# Mutating a nanobody against a YcgL domain protein

The target is the YcgL domain-containing protein DFR30_0447 from Gammaproteobacteria.

Target sequence: MRMQCLVYKSLRQFDYYLFVKKGEDMERVPDALKTLLGNLEFVTDVELHDQRKLAQADVVEVMAQIEAEGYYLQMPPRQGLDHDIS

Starting nanobody, numbered sequentially along the chain: QVQLVETGGGLVQPGGSLRLSCTASGFPFFLYFMNWVRQAPGKGLEWLSRISPGGGLKKYADSVKGRFTISRDNAKNTLYLQMNSLQPDDTAVYFCARSDGPYGGEDPERFSWGQGTQVTVSS

Co-folded model of the target and the binder:
Amino acid sequence: MRMQCLVYKSLRQFDYYLFVKKGEDMERVPDALKTLLGNLEFVTDVELHDQRKLAQADVVEVMAQIEAEGYYLQMPPRQGLDHDIS
Amino acid sequence: QVQLVETGGGLVQPGGSLRLSCTASGFPFFLYFMNWVRQAPGKGLEWLSRISPGGGLKKYADSVKGRFTISRDNAKNTLYLQMNSLQPDDTAVYFCARSDGPYGGEDPERFSWGQGTQVTVSS
Repeated sequence: MRMQCLVYKSLRQFDYYLFVKKGEDMERVPDALKTLLGNLEFVTDVELHDQRKLAQADVVEVMAQIEAEGYYLQMPPRQGLDHDIS
Repeated sequence: QVQLVETGGGLVQPGGSLRLSCTASGFPFFLYFMNWVRQAPGKGLEWLSRISPGGGLKKYADSVKGRFTISRDNAKNTLYLQMNSLQPDDTAVYFCARSDGPYGGEDPERFSWGQGTQVTVSS
């Protein structure tokens, strides 16, 4: 399975990256998400496939989410927010 | 900050139905994969179902496939579990859980949890 994607970064949310399918672009991105992200800066296009490694995600799950919902949002890893002891 | 509050549990006869709700607050609910997990008396946690942020991708454990339906309403910050054809083996505390991993995994160590609601299936 191969998928051509466009990658944007949010200028409002530090280290948030938005992946969309090339050709479909922002068509299926919810308005609430566009508002949260604010202005977007194009970063690159990328080809996703089952052997490609992503830093924070299983690429197969990412492609499935993009097919089902039209986007994948990569958020920075959370620190100290997992439970009540922090 | 993260709060997940389950409601809709109760006593039901075998073959009956219940709909559980989970109201979320303290985080942007629409960004997260959400899960249902249960714990039967004297047993460990059993993952049941997961739903993607937009609701378009759903996954179920074999034990509940065909009987339970996960859904969400992002406008109301609410996750649902429709449970049909309930049997005594479904008796458990049911938990709503947020996946805290970037890919929405099923790893309970990376979940944020609600306090649970009791479901009892008994004649």

All structures and binding outcomes here are computed predictions, and none has been measured in an experiment.

## The CDR2 turn and the charged contacts

P53G, in the binder's CDR2, is predicted to impair binding. The proline only grazes target Q65, E69 and Y71, yet with glycine the nanobody has no reliable placement on the target. Proline restricts the backbone and glycine frees it, so P53 may matter mainly for the shape of the loop. The starting sequence remains the working design.

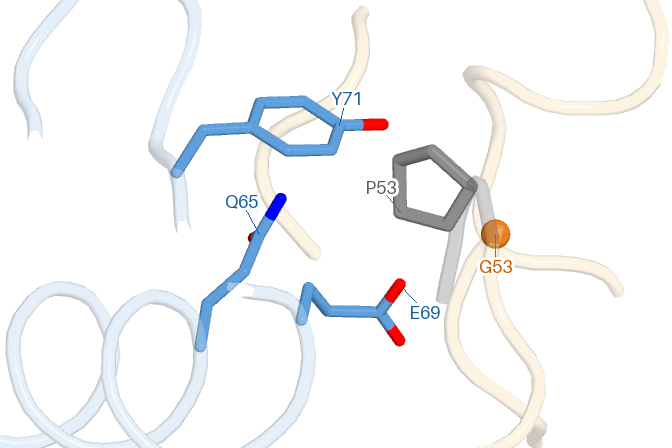
Binder P53G beside target Q65, E69 and Y71, with the old side chain in gray, the new one in orange and target residues in blue. Throughout, dashed lines are the polar contacts of just the one model drawn; a bond that most other predictions lack is treated as absent in the text.

R98E, in CDR3, leaves predicted affinity about the same. Binder R98 sits close to another positive charge, target R78, and glutamate turns that pairing into a salt bridge. That looks attractive, but binder Y103 also loses its contact with target A57, which may offset the gain. The mutation is not kept.

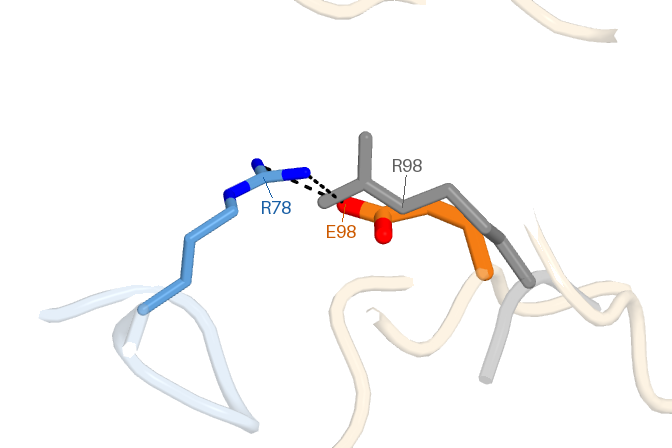
Binder R98E with target R78.

For R50H in CDR2, the predicted effect is neutral. The arginine forms a salt bridge with target E61, whereas the shorter, mostly uncharged histidine hardly reaches it. The bridge apparently adds little, as is common for charge pairs exposed to water. R50 stays.

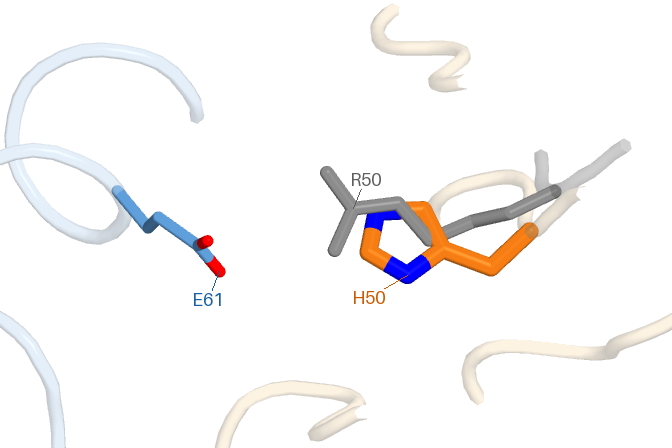
Binder R50H with target E61.

## CDR1 and the target's hydrophobic patch

F30M makes no real difference to predicted binding. Methionine lies against target A32 and L33 just as phenylalanine does, suggesting that this helical surface accepts a sizeable nonpolar side chain with or without a ring. The working design keeps F30.

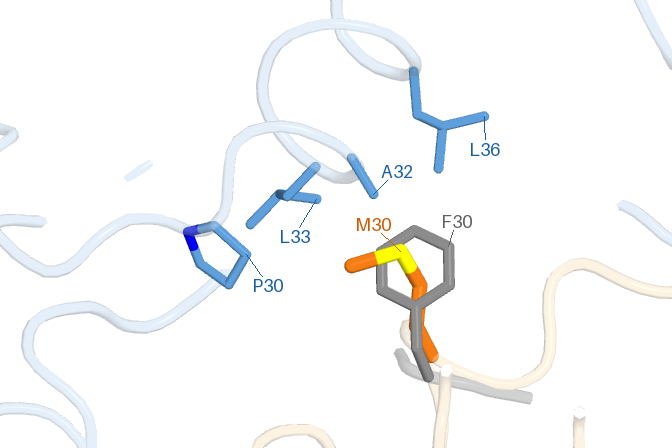
Binder F30M near target P30, A32, L33 and L36.

With L31W and F33Y together, predicted affinity falls. In the working design, binder L31 rests against target L36 and L73, and binder F33 against target Q65. The variant gives no trustworthy pose to compare. Both mutations add bulk, so crowding is plausible, but neither can be blamed separately and both are dropped.

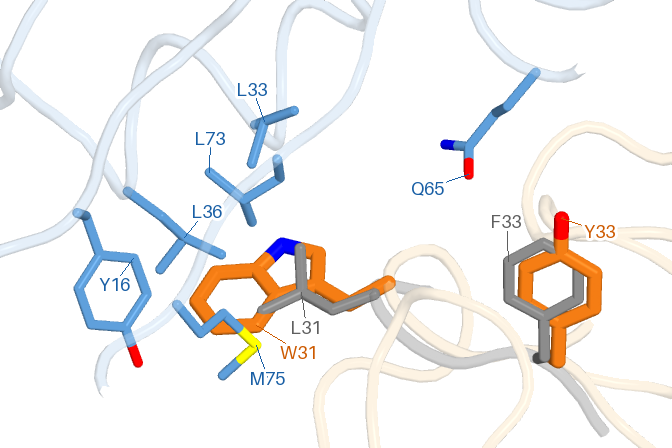
Binder L31W and F33Y with target Y16, L33, L36, Q65, L73 and M75.

## CDR2 at target E69

G54H has a negative predicted effect. Binder G54 hydrogen-bonds through its backbone to target E69, as do its neighbors G55 and G56, and the histidine variant cannot be placed with confidence. Glycine allows backbone angles that other residues find costly, and this turn may depend on that freedom.

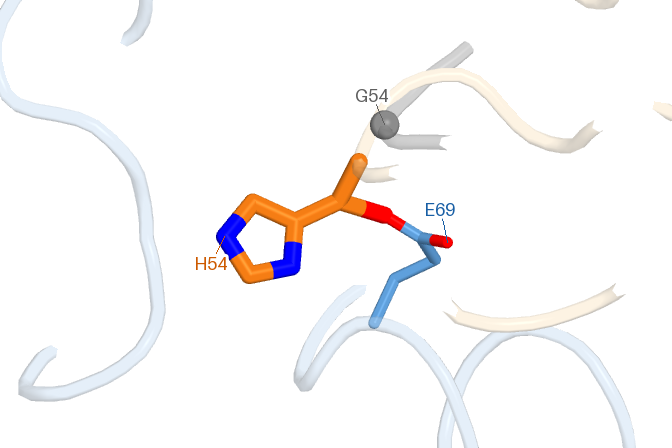
Binder G54H with target E69.

Predicted affinity also falls with S52G. The serine hydrogen-bonds to target E69, and without it the binding geometry becomes uncertain. A hydroxyl is a good donor to a carboxylate, so losing it is a likely cause, though a looser loop could contribute. S52 and G54 both stay.

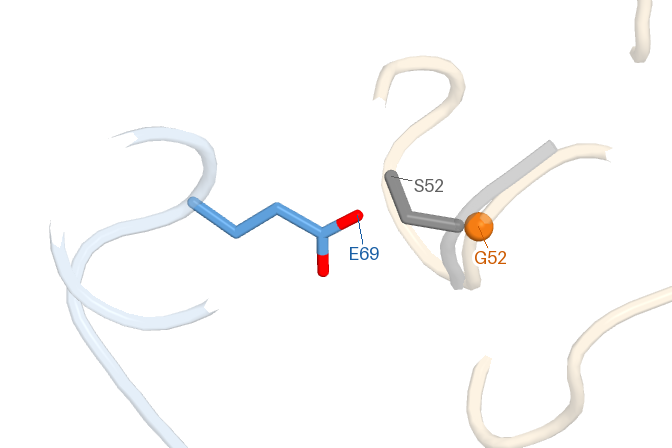
Binder S52G with target E69.

## Position 31 and the neighboring CDR2 loop

L31V, in CDR1, is predicted to improve binding. Leucine contacts target L36 and L73, while valine keeps L73 and exchanges L36 for M75. All of these partners are nonpolar, so the gain probably comes from shape, with a side chain branched at its beta carbon sitting better in the patch. This variant becomes the working design.

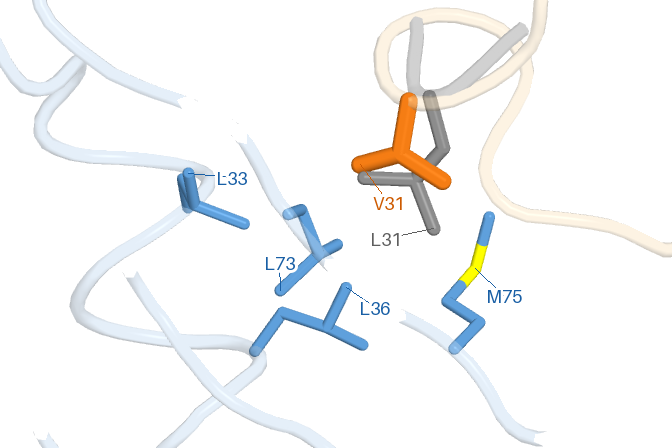
Binder L31V among target L33, L36, L73 and M75.

The predicted effect of P53S in CDR2 is negative. As with glycine, replacing the proline that brushes target Q65, E69 and Y71 leaves no dependable pose. Such light contacts explain little, but both replacements are more flexible than proline, which supports a role in holding the turn. P53 is retained.

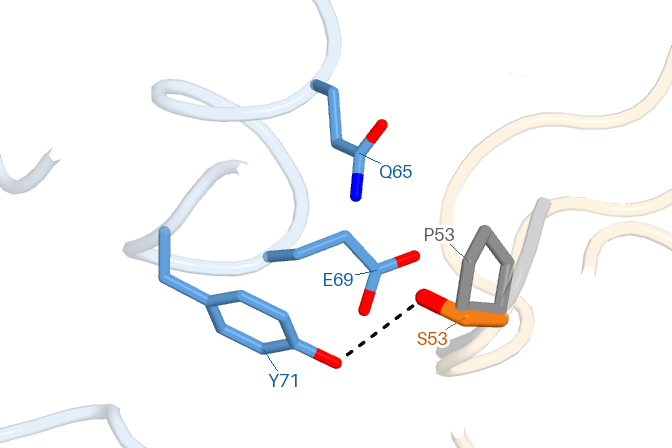
Binder P53S beside target Q65, E69 and Y71.

With S52K, predicted affinity falls sharply. Lysine might seem a natural partner for target E69, but the variant has no convincing bound arrangement. Serine makes its hydrogen bond at short range, and a long lysine probably cannot fit in the same space. Together with S52G, this suggests that the site needs a small hydrogen-bond donor, and serine stays.

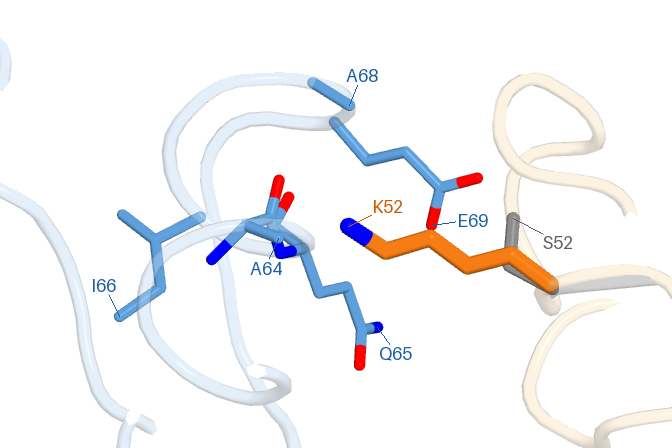
Binder S52K, laid onto the earlier design's pose, with target A64, Q65, I66, A68 and E69.

## CDR3 and the aromatic contacts

P102Y, in CDR3, leaves predicted binding essentially unchanged. Proline and tyrosine both lean on target Q56, and the larger ring finds no further steady partner. Extra bulk alone seems to offer nothing here, so the mutation is not adopted.

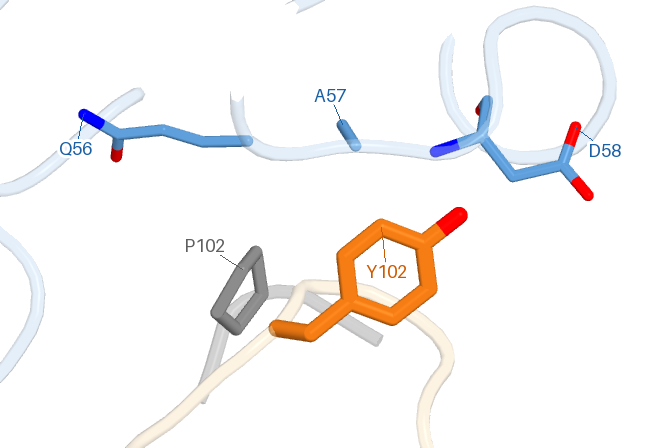
Binder P102Y near target Q56, A57 and D58.

Combining G54I in CDR2 with Y103F in CDR3 is predicted to impair binding. Binder I54 keeps the backbone hydrogen bond to target E69 and adds packing against target P30, E69 and Y71. The ring at binder 103, now without its hydroxyl, moves from target A57 and E61 to Y72. Strain in the turn would fit the G54H result, but the shifted ring could also be responsible. Neither mutation is kept.

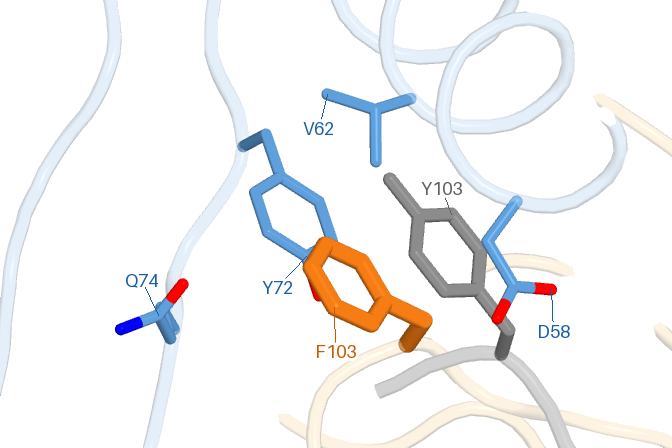
Binder Y103F, with the old binder laid onto the new pose, near target D58, V62, Y72 and Q74.

Y32V, in CDR1, lowers predicted affinity. The tyrosine lies against target M75, whereas valine makes no lasting contact with the target, and binder V31 loses M75 too. New contacts appear, from binder F33 to target Q65 and from binder P102 to target E61 and Y72, but they apparently do not make up for releasing the methionine.

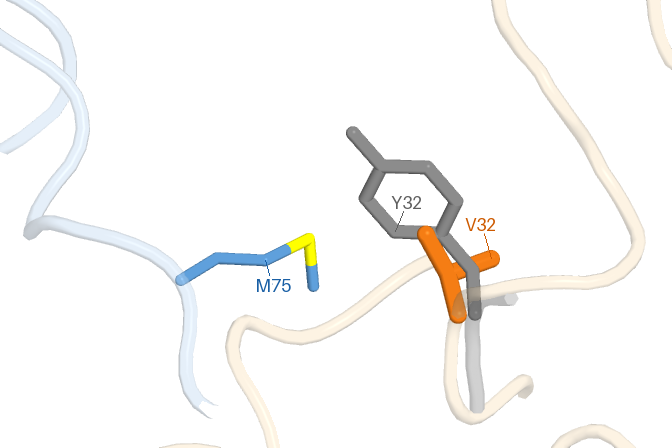
Binder Y32V with target M75.

Y32L likewise has a negative predicted effect. Leucine does reach target M75, but binder V31 again loses it, while binder F33 gains target Q65 and binder P102 gains target Y72. Simply touching M75 from position 32 is therefore not enough. Aromatic rings pair well with methionine sulfur, and the tyrosine may also help position its neighbor. Y32 stays.

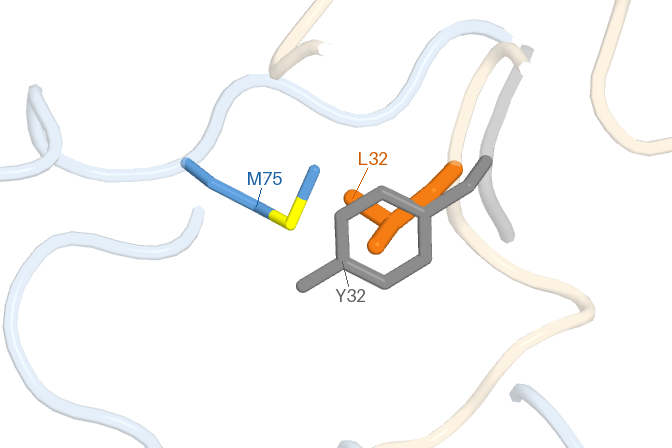
Binder Y32L with target M75.

Predicted affinity falls when R50K in CDR2 is paired with Y103W in CDR3. Lysine preserves the salt bridge to target E61. Tryptophan gives up the tyrosine's contacts with target A57 and E61, settles against target Y72 and hydrogen-bonds to the backbone of target Q56. Elsewhere, binder V31 loses target M75 and binder L57 loses target A68, hinting that the whole nanobody shifts. The two effects cannot be separated, and the working design is unchanged.

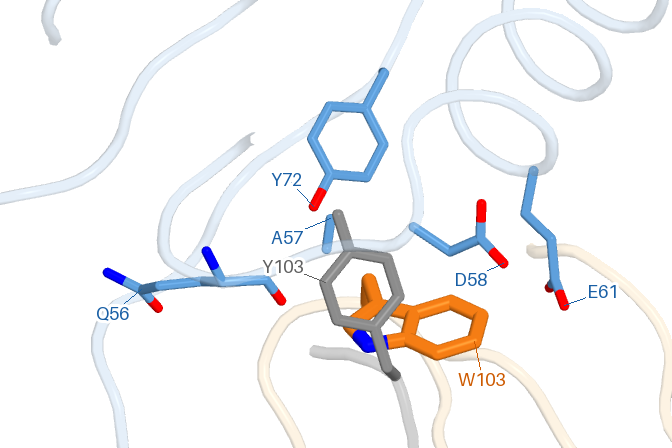
Binder Y103W, with the old binder laid onto the new pose, near target Q56, A57, D58, E61 and Y72.

## CDR1 and CDR3 along target residues 72 to 78

V31I in CDR1 with P102S in CDR3 is predicted to improve binding. Isoleucine keeps valine's beta branch and its contacts with target L73 and M75, and its extra carbon brings target L36 back within reach. Where proline only rested on target Q56, serine hydrogen-bonds to it and to the backbone of target M75, while fitting against target Y72 and Q74. Binder F33 also picks up target Q65. Either mutation could supply the gain, and both enter the working design.

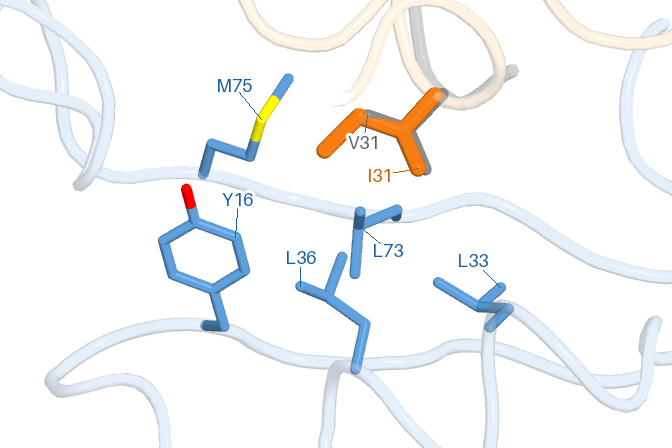
Binder V31I among target Y16, L33, L36, L73 and M75.

For F30I in CDR1 with D100Y in CDR3, the predicted effect is strongly negative. Isoleucine loses the phenylalanine's hold on target A32 and L33 and touches target P30 instead. Tyrosine lies against target P77 and R78, where aspartate only skimmed R78. Leaving the helix may be costly, as may removing a negative charge near an arginine, but this variant cannot distinguish the two. Both mutations are discarded.

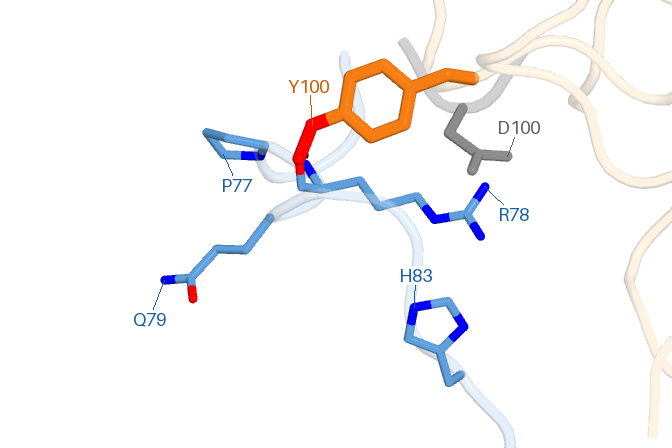
Binder D100Y near target P77, R78, Q79 and H83.

## CDR2 against the target helix

With G56A, predicted affinity rises. Alanine preserves the backbone hydrogen bond to target E69 and adds packing against the same residue. Its methyl group may fill a small gap or steady the glycine-rich loop. Over in CDR3, binder D100 now contacts target P77 and hydrogen-bonds to the backbone of target R78, so the benefit may not be entirely local. The mutation is kept.

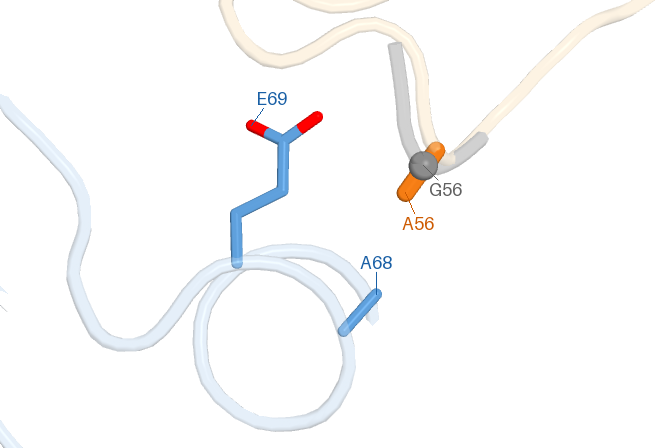
Binder G56A beside target A68 and E69.

## The interface as a whole

The best design carries L31I, G56A and P102S relative to the start. Its predicted binding is far better, and its interface is modelled with confidence.

Final sequence: QVQLVETGGGLVQPGGSLRLSCTASGFPFFIYFMNWVRQAPGKGLEWLSRISPGGALKKYADSVKGRFTISRDNAKNTLYLQMNSLQPDDTAVYFCARSDGSYGGEDPERFSWGQGTQVTVSS

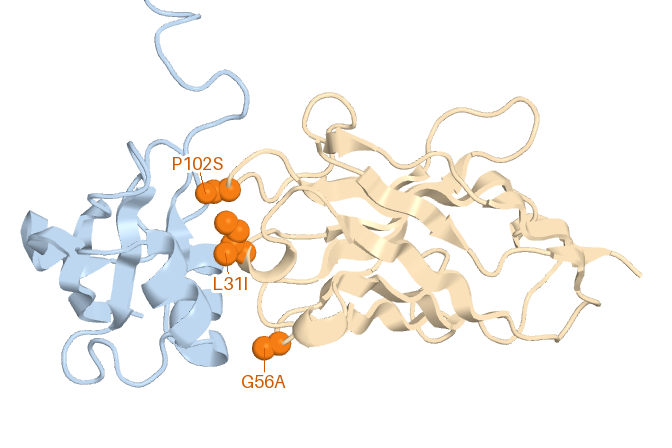
The whole final complex, with the target in pale blue, the binder in pale orange and the side chains that differ from the start as orange spheres.

In CDR1, the predictions favor a well-fitted nonpolar surface over target A32, L33, L36, L73 and M75. That means phenylalanine or methionine at binder 30, a beta-branched residue at 31 (isoleucine in the best design) and tyrosine rather than valine or leucine at 32. Binder P28 and F33 flank these, against target L36 and Q65 respectively.

In CDR2, they favor a compact turn around target E69, with binder S52 as a small donor, proline at 53, glycine at 54 and alanine at 56. The backbone of residues 54 to 56 hydrogen-bonds to the glutamate, and binder L57 covers target A64, Q65 and A68.

In CDR3, the best model uses small polar residues to engage the target's backbone: binder S102 at target L73 and M75, and binder D100 at target R78. The backbone of binder E109 also bonds to R78.

The predictions argue against removing or greatly lengthening the side chain at binder 52, replacing P53, or putting bulk at 54. L31W with F33Y, F30I with D100Y, and the substitutions at 103 also fare poorly, though that evidence comes only from double mutants. Making or breaking a salt bridge at binder 98 or 50 changes little, so predicted affinity for this target seems to depend more on nonpolar fit and well-placed hydrogen bonds.